The binder covered a largely helical surface of a diacylglycerol kinase zeta-like protein from jawed vertebrates, where greasy side chains lay between polar, partly charged edges.

Target sequence: MREEGANLLVQDRFGRTLLHHAVVLGSKEIVKYIIDNAPACILDVTEKSTGETALHKAAALCQRTICCYLVEAGASLMKTDLQVRTFKWTSYLYLIS

Starting design, a 64-residue minibinder: MKASKKKKEKIKKKIEKLFGRKQEMLEFIETSDASEKIKKKLKKLLQKHFEKKAIKLLKKLNKA

From its first helix, the binder laid Met25 and Phe28 against the target around Leu18 and His21. Its second helix ran past target Tyr33, Ile30 and Leu25, and the connecting loop met target Glu4 and Asn7. All structures here were generated by computer, and their effects on binding were predicted rather than measured. Each round altered the working design, meaning the best one so far.

## Round 1: position 42

With Leu42Phe in the binder, the complex was predicted to form far less readily. Leu42, in the second helix, had rested against target Leu18 and Tyr33, whereas the variant could not be placed reliably on the target. Phenylalanine is also hydrophobic, so its larger, rigid ring was the likely difficulty. Leucine stayed.

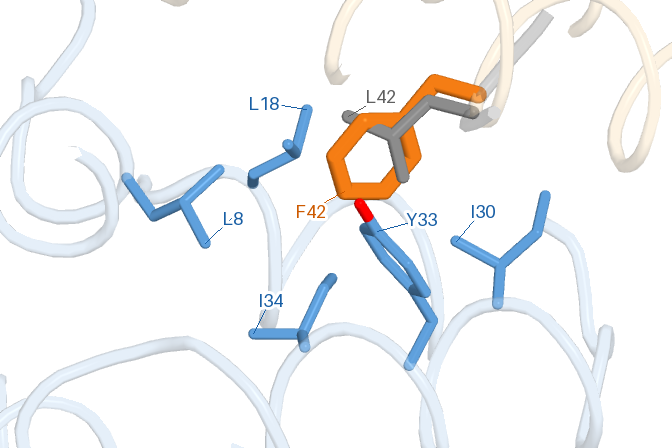
Leu42Phe near target Leu18, Ile30 and Tyr33, with the old side chain gray, the new one orange and target residues blue. The close-ups each come from a single predicted structure, whose polar contacts are dashed; the description keeps to bonds found in a majority of the models.

## Round 2: position 17

After Lys17Ile, the modelled interface was about as stable as before. Neither side chain at this first-helix position made lasting contact with the target, so the added hydrophobic surface presumably had nothing to cover. Lysine was retained.

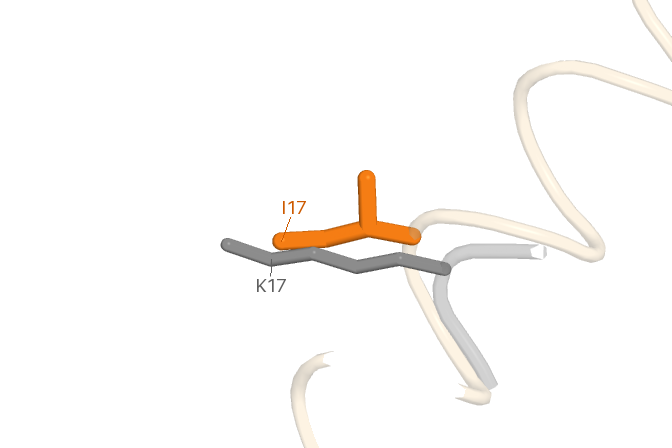
Lys17Ile, with no target residue near enough to draw.

## Round 3: positions 24, 35, 45 and 52

The change was Glu24Lys, Ser35Ala, Leu45Val and Lys52Ala together, and the predicted hold on the target was much looser. Binder Glu24 had touched target His21, Ser35 had touched Glu4, and Leu45 had lain against Glu29, Ile30 and Tyr33. Binder Lys52 had formed a salt bridge, a pairing of opposite charges, with target Glu29. No dependable arrangement emerged for the variant. Shorter side chains or the reversed charge could have been responsible, and the whole set was dropped.

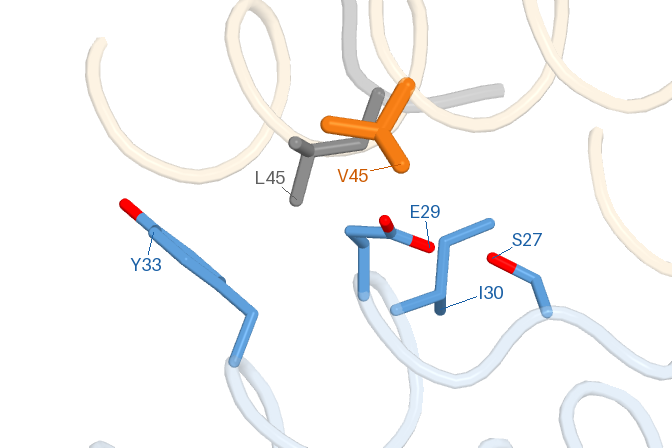
Leu45Val beside target Ser27, Glu29, Ile30 and Tyr33.

## Round 4: position 35

Given Ser35Thr, the binder was expected to form its complex about as readily. Both loop residues leaned on target Glu4. Threonine keeps the hydroxyl and adds a methyl group, which apparently contributed little, and serine remained.

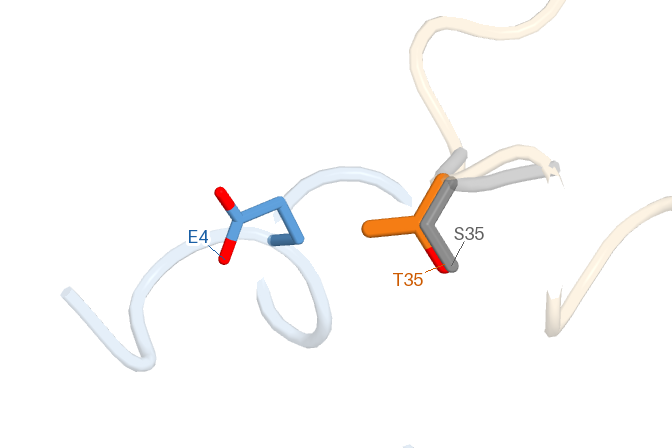
Ser35Thr next to target Glu4.

## Round 5: position 42

The interface after Leu42Ala was predicted to be far less stable. Alanine has little reach toward target Leu18 and Tyr33, which leucine had touched, and the binder's placement became uncertain. Together with round 1, this suggested a space that suited a medium-sized side chain, so leucine stayed.

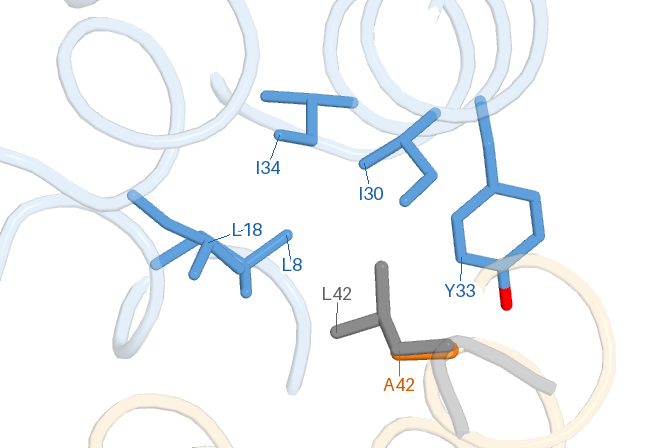
Leu42Ala laid onto the earlier design's pose, near target Leu18, Ile30 and Tyr33.

## Round 6: position 33

The substitution was Asp33Gly, and the computed hold was tighter. This loop residue kept its backbone hydrogen bond to target Asn7, although its other contact with Asn7 disappeared. The contacts alone did not explain the gain. Glycine may have let the loop turn more comfortably, or removed a negative charge from the neighbourhood of target Glu4. Gly33 entered the working design.

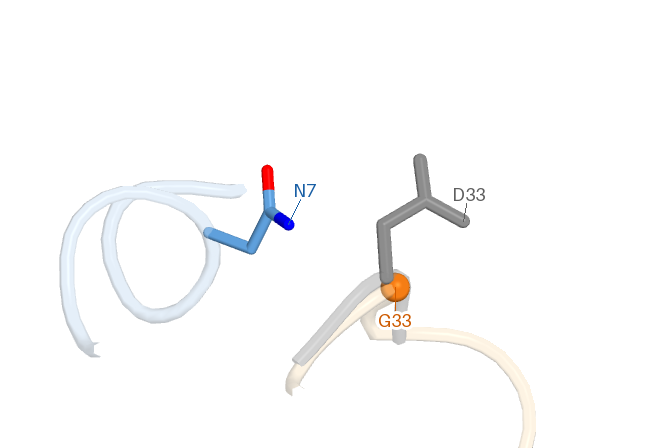
Asp33Gly beside target Asn7.

## Round 7: position 38

With Ile38Arg, the complex was predicted to form much less readily. Ile38, early in the second helix, had touched target Glu4 and Leu8, and the variant found no convincing fit. Although arginine could in principle pair with Glu4, its charge may instead have been pushed among the hydrophobic residues around Leu8, away from water. It was rejected.

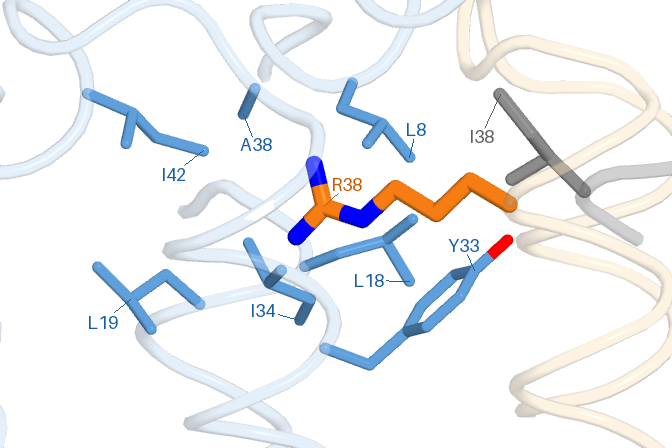
Ile38Arg laid onto the earlier design's pose, among target residues including Leu8, Leu18, Tyr33 and Ile34.

## Round 8: position 28

Phe28Asp left the modelled interface far less stable. The binder's ring had spread over target Asp12, Arg16, Thr17, Leu18 and His21, while the variant had no trustworthy placement. Aspartate probably gave up the cover over Leu18 and brought a like charge close to Asp12. The working design was unchanged.

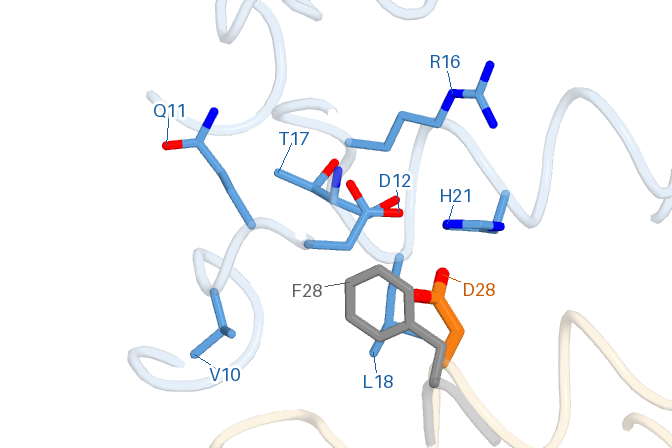
Phe28Asp laid onto the earlier design's pose, near target Asp12, Arg16, Leu18 and His21.

## Round 9: position 29

The change was Ile29Lys, and the predicted hold was much looser. Binder Ile29 had only grazed target Leu18, so its contacts hardly accounted for the loss of a reliable fit. It may have supported the packing between the binder's own helices, a job poorly suited to a charged lysine. Isoleucine was kept.

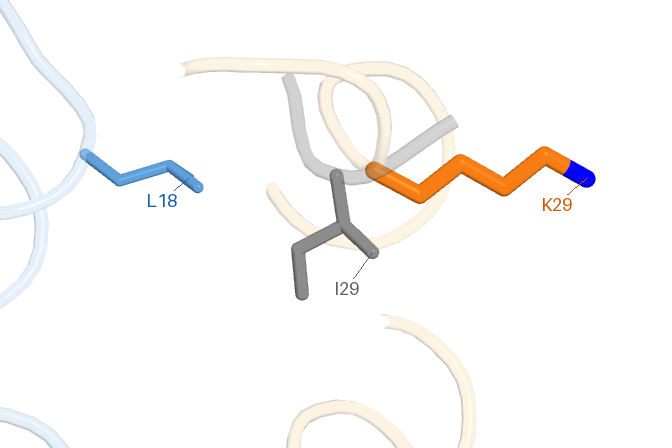
Ile29Lys laid onto the earlier design's pose, near target Leu18.

## Round 10: positions 28, 32, 34 and 49

Carrying Phe28Lys, Ser32Asp, Ala34Val and His49Phe, the binder was expected to form its complex far less readily. Besides the broad footprint of Phe28, the set disturbed binder Ser32 and Ala34, which had skimmed the target around Asn7, and His49, which had hydrogen-bonded to the backbone of target Leu25. No arrangement was credible afterwards. Lysine would put a charge by target Leu18, and phenylalanine's ring cannot make that hydrogen bond, but no single cause was isolated. None was kept.

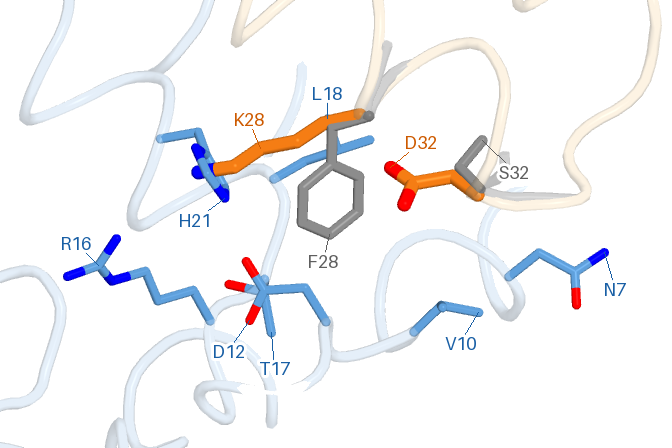
Phe28Lys and Ser32Asp laid onto the earlier design's pose, near target Asn7, Val10, Asp12 and Leu18.

## Round 11: position 52

After Lys52Thr, the interface was computed to be about as stable as before. The salt bridge to target Glu29 vanished, and threonine made no lasting contact in its place. Charge pairs at the edge of an interface often add little, because water already satisfies both partners. Lysine remained.

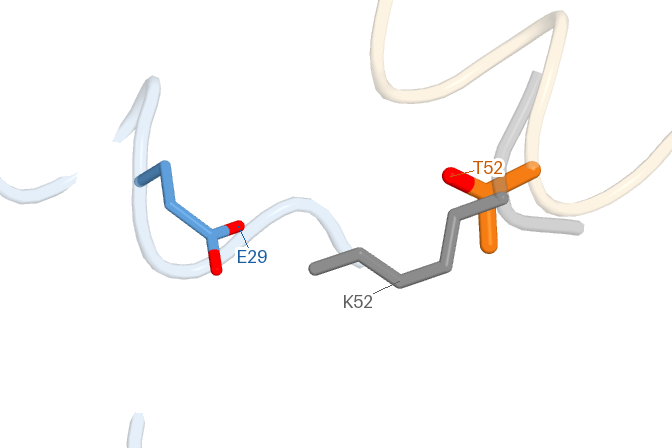
Lys52Thr near target Glu29.

## Round 12: positions 25, 28, 42 and 45

The substitutions were Met25Tyr, Phe28Tyr, Leu42Met and Leu45Phe, and the predicted hold was far looser. Binder Met25 had nestled against target Leu18, His21, Ala22 and Ile30, with Phe28 alongside, while Leu42 and Leu45 had both met target Tyr33. The variant could not be positioned with confidence. The combined bulk may have overcrowded the centre of the interface, though individual effects could not be separated. The set was discarded.

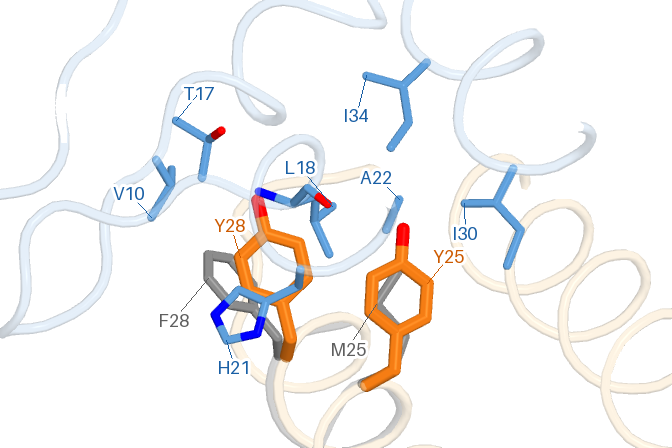
Phe28Tyr and Met25Tyr laid onto the earlier design's pose, near target Leu18, His21, Ala22 and Ile30.

## Round 13: positions 25, 32, 34 and 45

With Met25Asn, Ser32Gly, Ala34Gly and Leu45Tyr, the complex was predicted to form far less readily, and again no clear fit emerged. Asparagine offered a short, polar group where methionine had covered target Leu18 and Ala22. The glycines replaced lightly touching residues and may have slackened the loop, while tyrosine added bulk by target Ile30 and Tyr33. Any of these could have mattered, and none went forward.

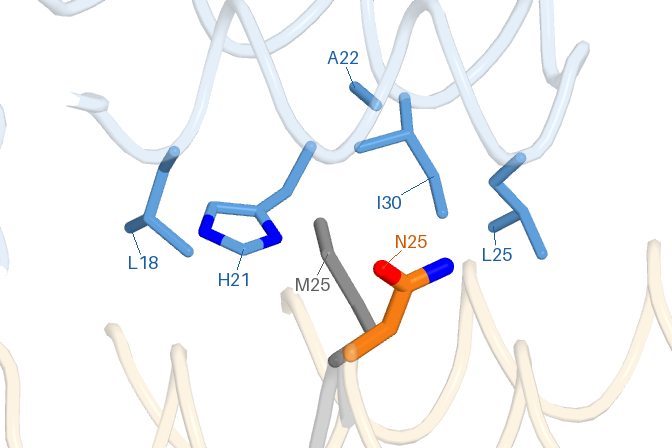
Met25Asn laid onto the earlier design's pose, near target Leu18, His21, Ala22 and Ile30.

## Round 14: position 28

The modelled interface after Phe28Leu was more stable. Leucine kept the contacts with target Asp12, Thr17 and Leu18, gave up Arg16 and His21, and reached Val10. Nearby, binder Ser32 settled against target Val10, and binder Ser35 gained a hydrogen bond to target Glu4. A smaller side chain that was still hydrophobic, unlike the aspartate of round 8, perhaps let the loop sit closer. Leu28 joined Gly33 in the working design.

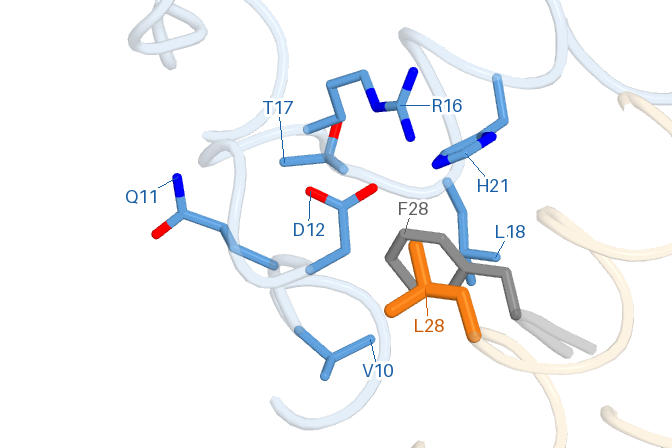
Phe28Leu among target residues including Val10, Asp12, Thr17, Leu18 and His21.

## Round 15: positions 38, 41, 45 and 49

The change combined Ile38Phe, Lys41Asp, Leu45Arg and His49Tyr in the second helix, and the predicted hold was tighter. Binder Phe38 kept isoleucine's contacts with target Glu4 and Leu8 and extended to Tyr33 and Asn37, plausibly because an uncharged ring suited this patch. Asp41 only brushed target Tyr33, on which lysine had rested. Arg45 lay against target Ile30 and Tyr33 as leucine had, probably using the hydrocarbon part of its side chain.

Binder Tyr49 preserved the hydrogen bond to the backbone of target Leu25 and the contacts with Leu25 and Ser27, and added Gly26. The credit belonged to the group, and all four substitutions were carried forward.

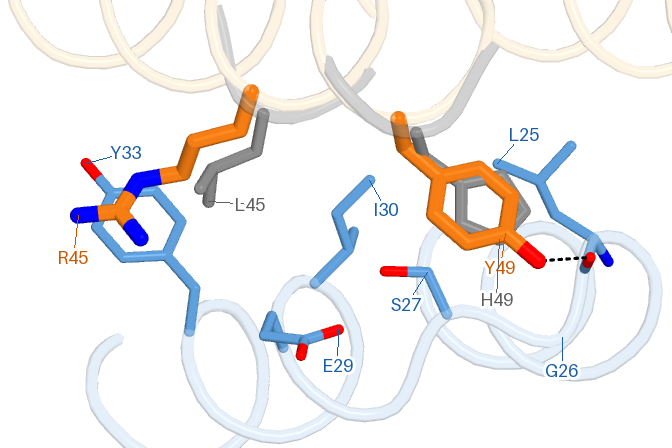
His49Tyr and Leu45Arg beside target Leu25, Gly26, Ser27, Ile30 and Tyr33.

## Round 16: position 21

With Arg21Thr, the complex was expected to form less readily. Arginine in the binder's first helix had lain against target Val24, whereas threonine touched Leu25. Binder Glu24 and Ile29 gained contact with target His21 and Leu18 respectively, but binder Tyr49 lost target Gly26. The shorter side chain may have shifted the binder, and the new contacts evidently did not compensate. Arginine stayed.

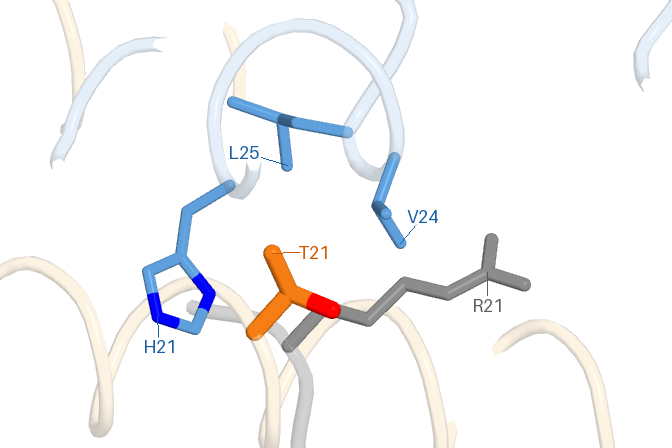
Arg21Thr near target His21, Val24 and Leu25.

## Round 17: position 14

After Lys14Arg, the predicted interface was about as stable as before. One positive side chain replaced another in the first helix, and neither consistently reached the target. Lysine was retained.

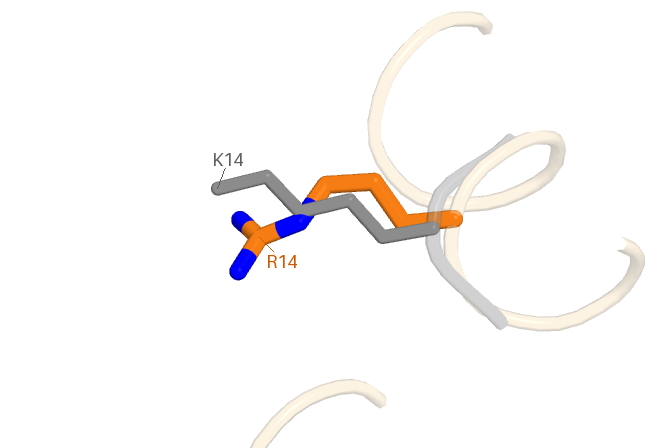
Lys14Arg, with no target residue within drawing range.

## The resulting design

The best design overall came from round 15 and carried Phe28Leu, Asp33Gly, Ile38Phe, Lys41Asp, Leu45Arg and His49Tyr. It was predicted to bind far better than the starting design, with a confidently modelled interface.

Final sequence: MKASKKKKEKIKKKIEKLFGRKQEMLELIETSGASEKFKKDLKKRLQKYFEKKAIKLLKKLNKA

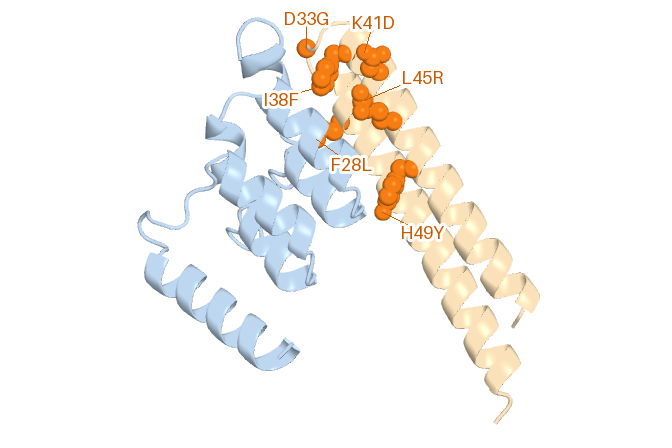
The whole final complex, with the target pale blue, the binder pale orange and side chains that differ from the start as orange spheres.

## What this target wants

The predictions favored a hydrophobic centre with well-matched side-chain sizes. Binder Met25 and Leu28 covered the target around Leu18, with leucine preferred to phenylalanine at 28. Leucine at 42, against target Tyr33, outperformed both a larger and a smaller replacement. Phe38 spanning target Leu8 and Tyr33, a long Arg45 across Ile30 and Tyr33, and Tyr49 hydrogen-bonding to the Leu25 backbone were favored as a group with Asp41. Binder Leu46 also touched target Ile30 but was never varied.

At the edges, the predictions favored glycine at binder position 33, with its backbone bonded to target Asn7, and the long Arg21 against target Val24. A small hydroxyl side chain served at 35, beside target Glu4. The substitutions tried alone at 14, 17 and 52 mattered little, even at the cost of a salt bridge.

The things to avoid, by these predictions, were charged side chains like those tried at binder positions 28, 29 and 38, resizing Leu42, and shortening Arg21. Replacing Met25 with a bulky or polar residue also looked risky, although that was tested only in combination.